# Fitting a minibinder to a basic helix on a nuclease

An arginine projected from a helix of the target, a nuclease (SNase domain protein), toward side chains on helices 2 and 4 of a 93-residue minibinder.

Target sequence: MSRKNKHKKKVHWTDGDSGTFSDGTRFRLQNVRAPESGQKGGQKAKRVAAGITGRSKNQVTVEEVGRDKYGRKLVKMKNKDGSINKRLRKKGYTDMGN

Starting binder: MSLLELFFSMSADELDKFFDALEKREKNSSWVKKLDSQSRLYYKGSIEEAREEKDDKEFEKAAKEFVEYFKSKLSESEYSEAAKEFYEVYESL

Backbone model:
Amino acid sequence: MSRKNKHKKKVHWTDGDSGTFSDGTRFRLQNVRAPESGQKGGQKAKRVAAGITGRSKNQVTVEEVGRDKYGRKLVKMKNKDGSINKRLRKKGYTDMGN
Amino acid sequence: MSLLELFFSMSADELDKFFDALEKREKNSSWVKKLDSQSRLYYKGSIEEAREEKDDKEFEKAAKEFVEYFKSKLSESEYSEAAKEFYEVYESL
């Protein structure tokens, strides 16, 4: 059994698709696109993400799948209710722009 | 009117506009420094989600937890100031 790149982390949201872990590491969710800071819906998206993870006191299981071009860790994130990436996509936070 | 009553009076759409407006105003509020930013996001998001899902039981729980969080971190005068700001934001919608 391999558990490489799967770690429990405490999340701090800065946008609806990105933030930092308590160790200071910056992350971005794989295949999730939320409006940026200052765009319509951006603050709502951040509240949505925080609402989802706050139920587990912002504790999540993280699988690191790469890095983006800004050096942030690209991650799959889940909690006891399942994939947070998929839940956010179901709320409409998808990469529609290709 | 209490903060709980205020939350109960708003639809999901009104809550979205309310929290967006509140967050812009909070930048200048002294009482907000006493509160953890992630906790504030969590409570607001939980309230919004419960109202969107039309889950009245979860909505009541989330709203009560938010009010209890404020009371646990703020003095009575700070809480009164925060409540006044909430009402002013609501009235400006």

That arginine was target R47, and the site also included a nearby strand carrying target H12. Nothing was measured at the bench: all structures and outcomes were computed. Each mutant was made from the current lead, initially the starting binder.

## Around target R47 and H12

K44F replaced a binder lysine that rested against target R47. Our calculations indicated that it was about neutral toward complex formation, so it was not kept. The phenylalanine only grazed R47, suggesting that the lysine's packing was dispensable.

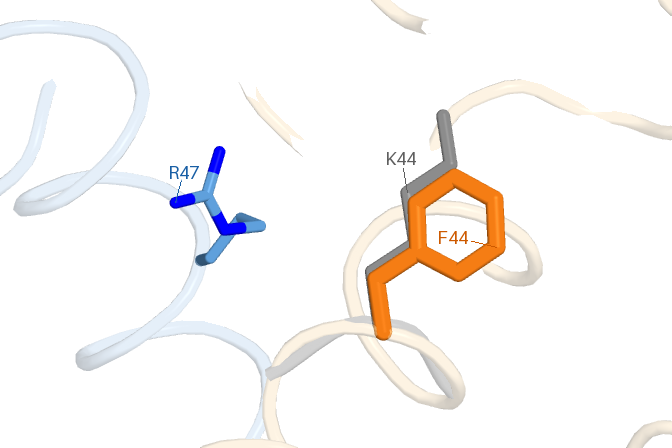
K44F beside target R47, with the old side chain gray, the new one orange and the target blue. In every panel, a dashed line is a polar contact in that particular model; a bond that most other predictions lack is treated as absent in the text.

E23R+Q38R+E48I+E53R changed binder residues touching target Q43 and R47 (E23), H12 and W13 (Q38), and K44 and R47 (E48); E53 had no steady partner. By prediction, this mutant may well have bound far less avidly. It could not be placed reliably. Adding positive charge against a basic surface was a plausible cause.

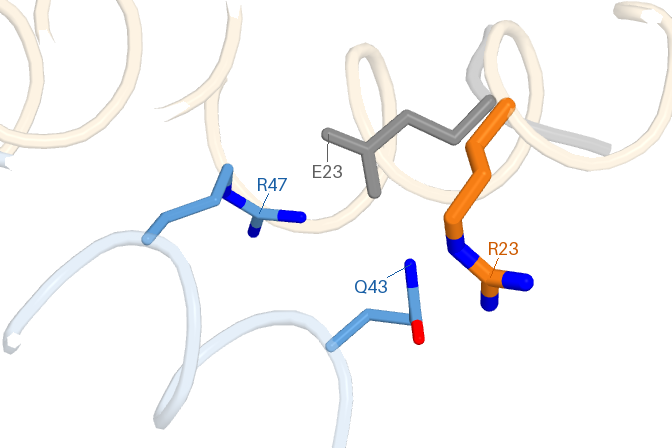
E23R near target Q43 and R47, with the mutant overlaid on the earlier pose.

Consider D16E+Q38K+K44N+E52R. Binder D16 and K44 had contacted target R47, Q38 the strand, and E52 target K44. Relative to the current lead, predicted affinity fell sharply. Binder K38 lost the hydrogen bonds to the strand, and R52 put a like charge beside target K44. Either could have hurt, but neither was isolated.

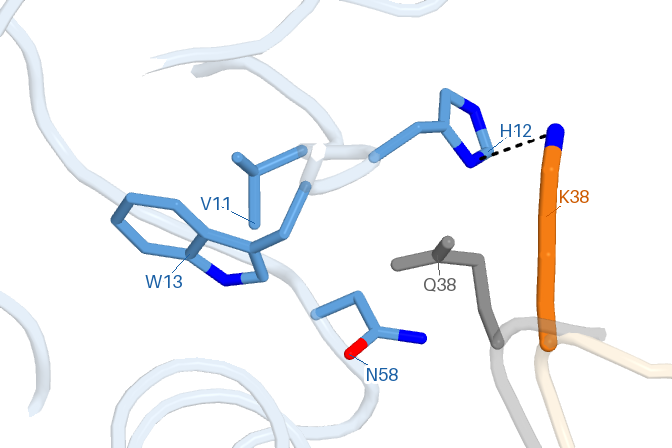
Q38K with target V11, H12, W13 and N58.

Q38L changed only the binder glutamine, which hydrogen-bonded to target H12 and the W13 backbone. Against the current lead, it lost heavily on predicted binding. Leucine still lay against H12 but could not hydrogen-bond, so packing alone seemed insufficient here.

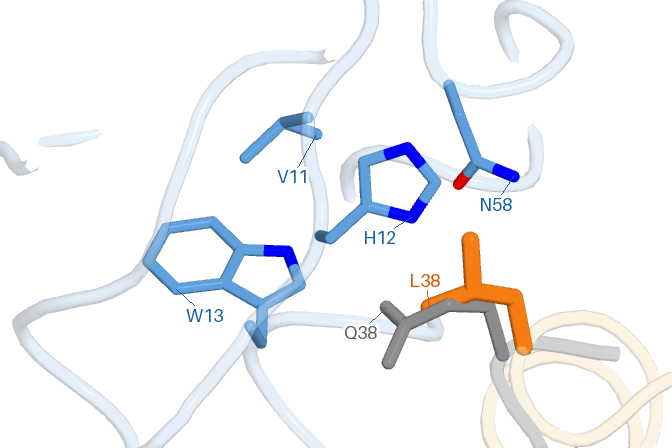
Q38L with target V11, H12, W13 and N58.

## Along the target helix, from Q43 to R55

S46R replaced a binder serine that just brushed target G51. Our calculations indicated that it favored complex formation, and it became the current lead. The arginine also only brushed G51. Binder E49 gained a salt bridge to target K91, but it had done so in the neutral K44F mutant too, leaving the gain unexplained.

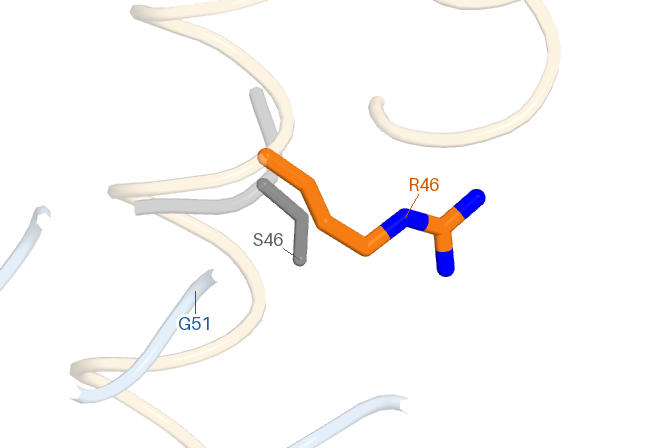
S46R beside target G51.

E23R reversed the charge of a binder glutamate that hydrogen-bonded to target Q43 and paired with R47. With it, the modelled binder may well have bound less avidly. The arginine leaned on Q43 without either bond, and repulsion from R47 probably contributed.

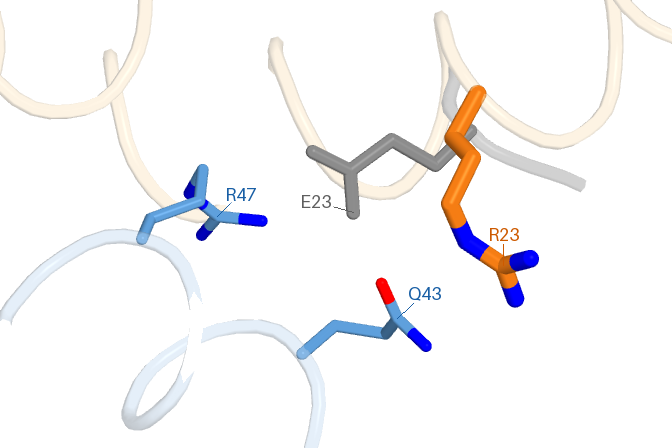
E23R with target Q43 and R47.

Consider E49I, which removed the binder's salt bridge from that position to target K91. Predicted affinity was neither clearly raised nor lowered, and the current lead stayed. Isoleucine settled against target V48, G51 and K91, perhaps trading the charge pair for nonpolar contact of similar worth.

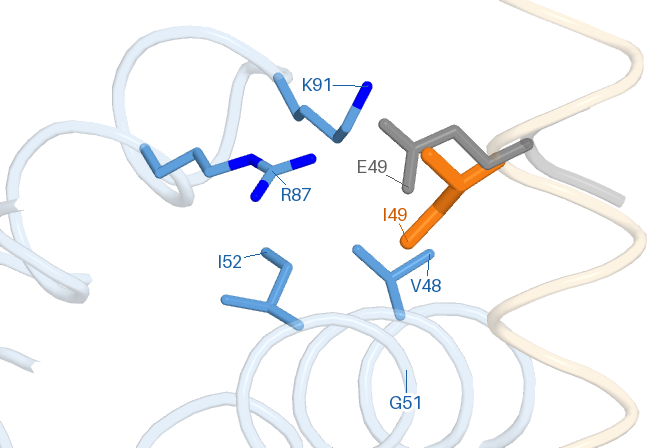
E49I among target V48, G51, I52, R87 and K91.

Q38D+Y42W+E49I+S80A combined that substitution with changes to binder Q38 at the strand, Y42 over target A50, G51, G54 and R55, and S80, which had no steady contact. Against the current lead, it won on predicted binding, and all four were carried forward. Binder D38 kept a hydrogen bond to target H12, though not W13, while W42 covered target A50, G54, K57 and N58. A broad ring may suit the flat surface left by alanine and glycine, but no single substitution could take the credit.

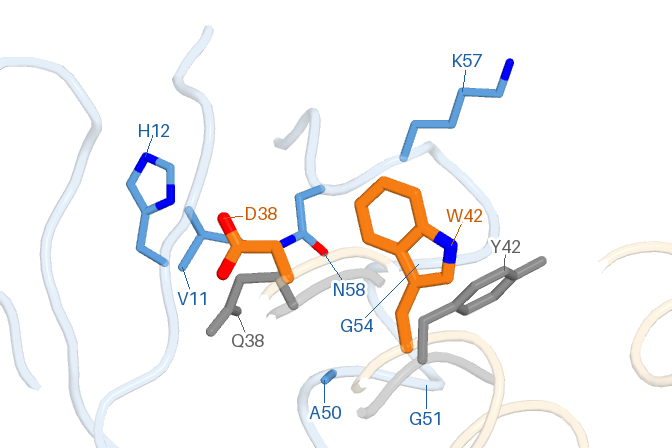
Y42W and Q38D with target H12, A50, G54, K57 and N58.

R46A shortened the binder arginine, which by now lay against target G51 and R55. Our calculations indicated that this disfavored complex formation. Alanine scarcely reached G51, and binder W42 lost contact with target K57 and N58. The long side chain may have both supplied packing and steadied the tryptophan.

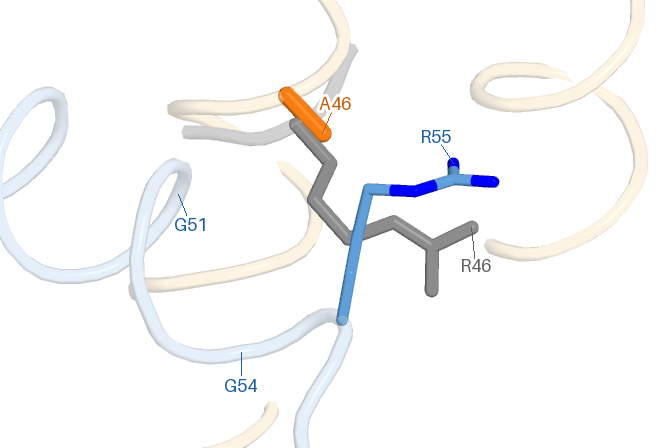
R46A with target G51, G54 and R55.

L41V trimmed a binder leucine that touched target K46, R47 and A50. By prediction, the mutant may well have bound just as before, and leucine stayed. Valine retained R47 and A50, so reaching target K46 seemed to matter little.

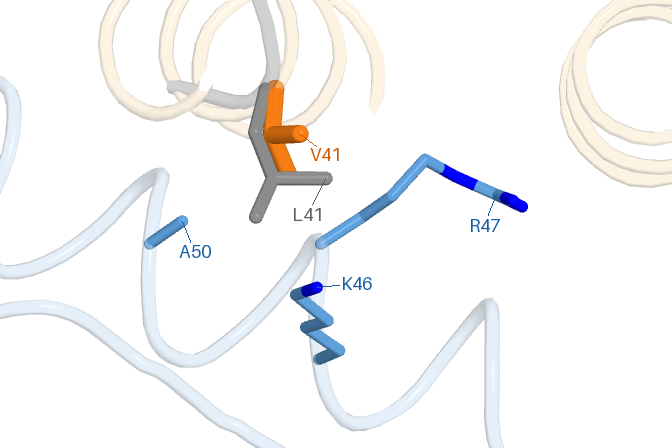
L41V with target K46, R47 and A50.

Consider E23L, at the binder glutamate paired with target R47. Computed affinity was essentially unchanged, and it was not adopted. Leucine gave up the salt bridge and rested on target Q43. This suggested that E23R had suffered more from its positive charge than from losing the bridge.

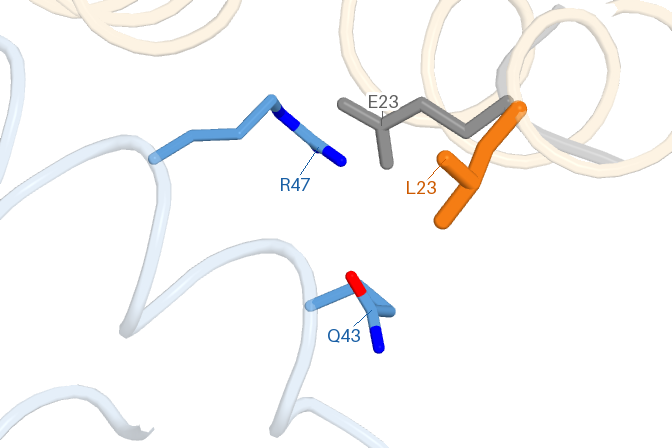
E23L with target Q43 and R47.

## The charged rim and the helix-to-helix contact

D20E+K44M+I49M+E58K altered binder D20 and K44 at target R47, I49 on the patch around target V48, and E58, which paired with target R55. Against the current lead, it lost badly on predicted binding. The methionines kept their packing, with M49 also reaching target I52, but the salt bridges from binder positions 20 and 58 disappeared. Poorer charge pairing was a likely, though unisolated, cause.

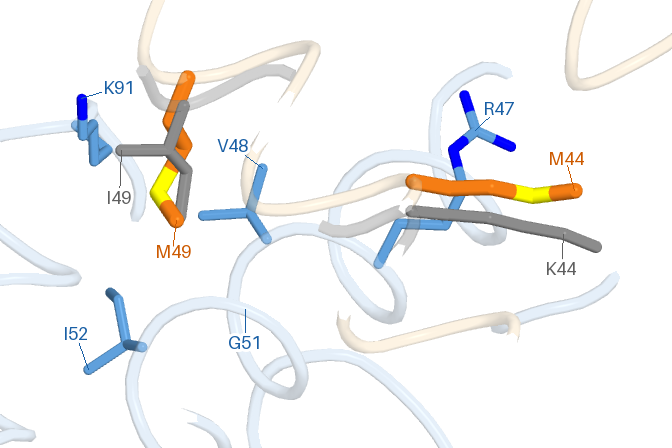
I49M and K44M with target R47, V48, G51, I52 and K91.

D38E+E48D+E52R+E53R changed binder acids that engaged target H12, R47, K44 and K91, respectively. Our calculations indicated that it strongly disfavored complex formation. No dependable arrangement emerged, so contacts could not be read. Placing arginines where acids had faced target lysines plausibly caused repulsion.

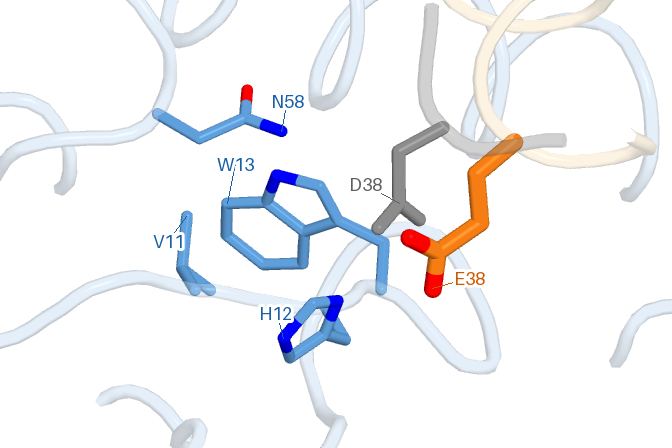
D38E with target V11, H12, W13 and N58.

G45A added a methyl group to a binder glycine that lightly touched target R47 and G51. With it, the modelled binder may well have bound far less avidly. Alanine pressed on R47, while binder W42 lost target A50 and binder D16 lost target K44. The helices apparently sat too close to accept even a methyl without shifting.

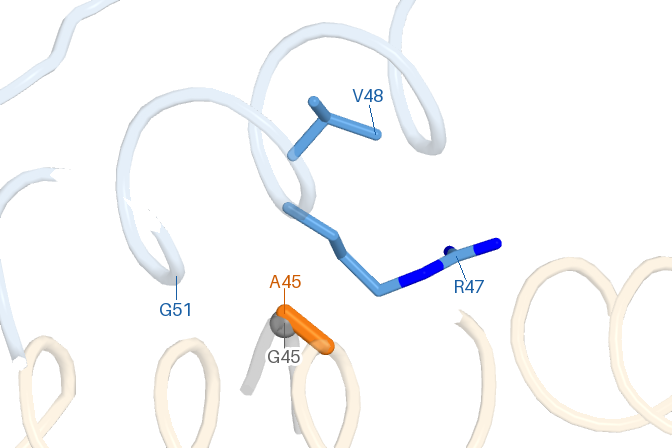
G45A with target R47, V48 and G51.

Consider L41I, again at the binder leucine over target K46, R47 and A50. Predicted affinity hardly moved, and the current lead was retained. Like valine, isoleucine kept only R47 and A50, suggesting that this spot accepted several aliphatic shapes.

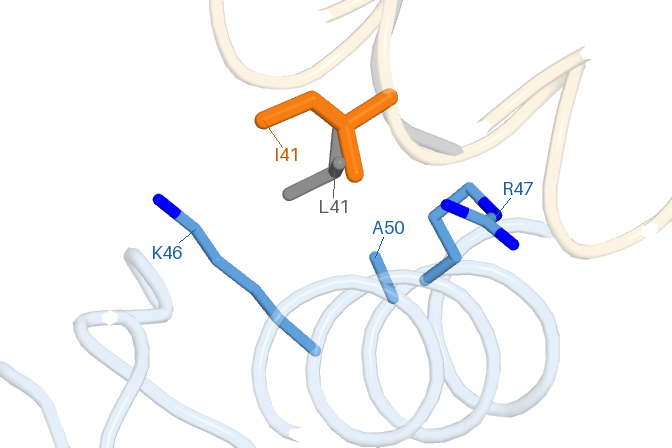
L41I with target K46, R47 and A50.

D38K+E48R+E52M+E58S removed binder acids partnered with target H12, R47, K44 and R55, respectively. Against the current lead, it lost by a wide margin on predicted binding. Its position on the target was uncertain, but exchanging acids for basic or neutral groups probably spoiled the charge match.

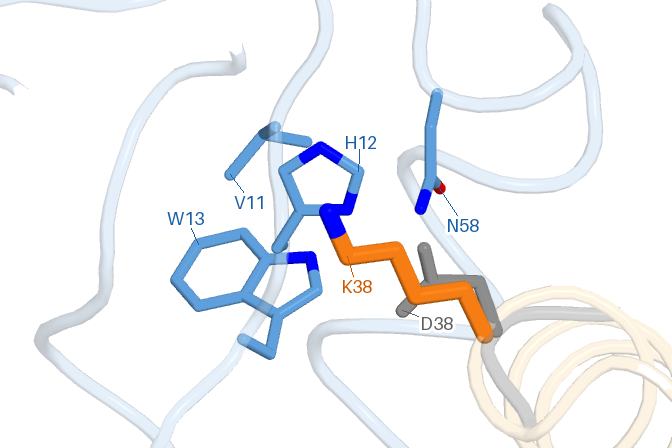
D38K near target V11, H12, W13 and N58, with the mutant overlaid on the earlier pose.

E23I+R46W+E48D+E58I changed binder E23 and E48, both paired with target R47, and binder R46 and E58, both touching target R55. Our calculations indicated that it greatly disfavored complex formation. There was no trustworthy docked structure to explain why. Since leucine had been tolerated at binder position 23, the other substitutions, or the combination, seemed likelier causes.

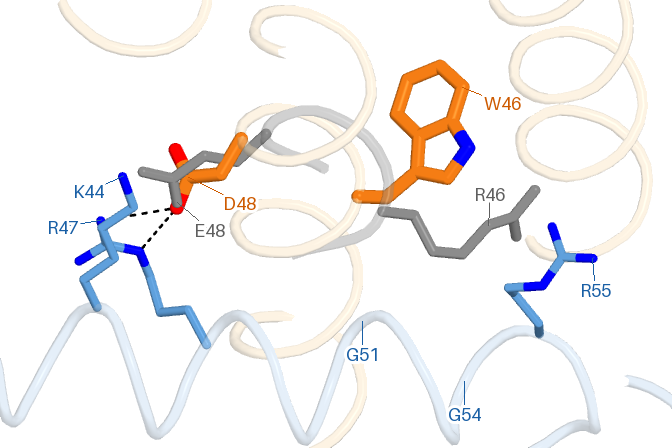
E48D and R46W with target K44, R47, G51, G54 and R55.

## The whole interface

The best design carried Q38D+Y42W+S46R+E49I+S80A. It was predicted to bind far better than the starting binder, with a confidently modelled interface.

Final binder: MSLLELFFSMSADELDKFFDALEKREKNSSWVKKLDSDSRLWYKGRIEIAREEKDDKEFEKAAKEFVEYFKSKLSESEYAEAAKEFYEVYESL

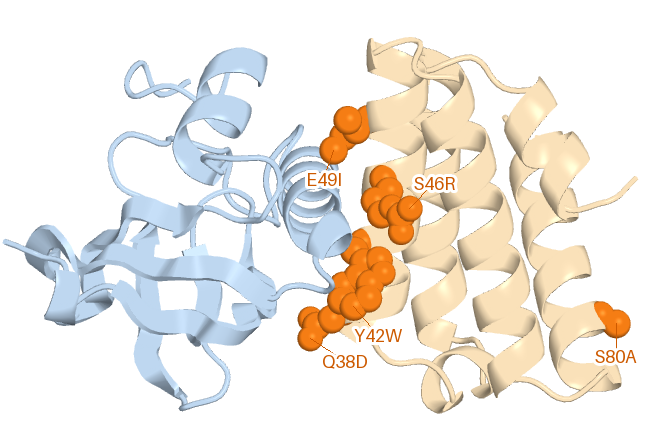
The final complex, with the target pale blue, the binder pale orange and side chains that differ from the start as orange spheres.

The predictions favored an acidic binder face against this basic site. Binder D16, D20, E23 and E48 surrounded target R47, while E52, E53 and E58 paired with target K44, K91 and R55. At binder position 38, they favored a side chain that hydrogen-bonded to target H12, as glutamine and aspartate did.

Along binder helix 4, they favored glycine at 45 and arginine over serine or alanine at 46. Tryptophan at 42 and isoleucine at 49 belonged to the best combination, without being shown to help alone. There was latitude at binder position 41 (leucine, valine or isoleucine), 44 (lysine or phenylalanine) and 23 (glutamate or leucine).

The binder changes they argued against were added bulk at 45, leucine at 38, positive charge at 23, and removing or reversing several interface acids at once.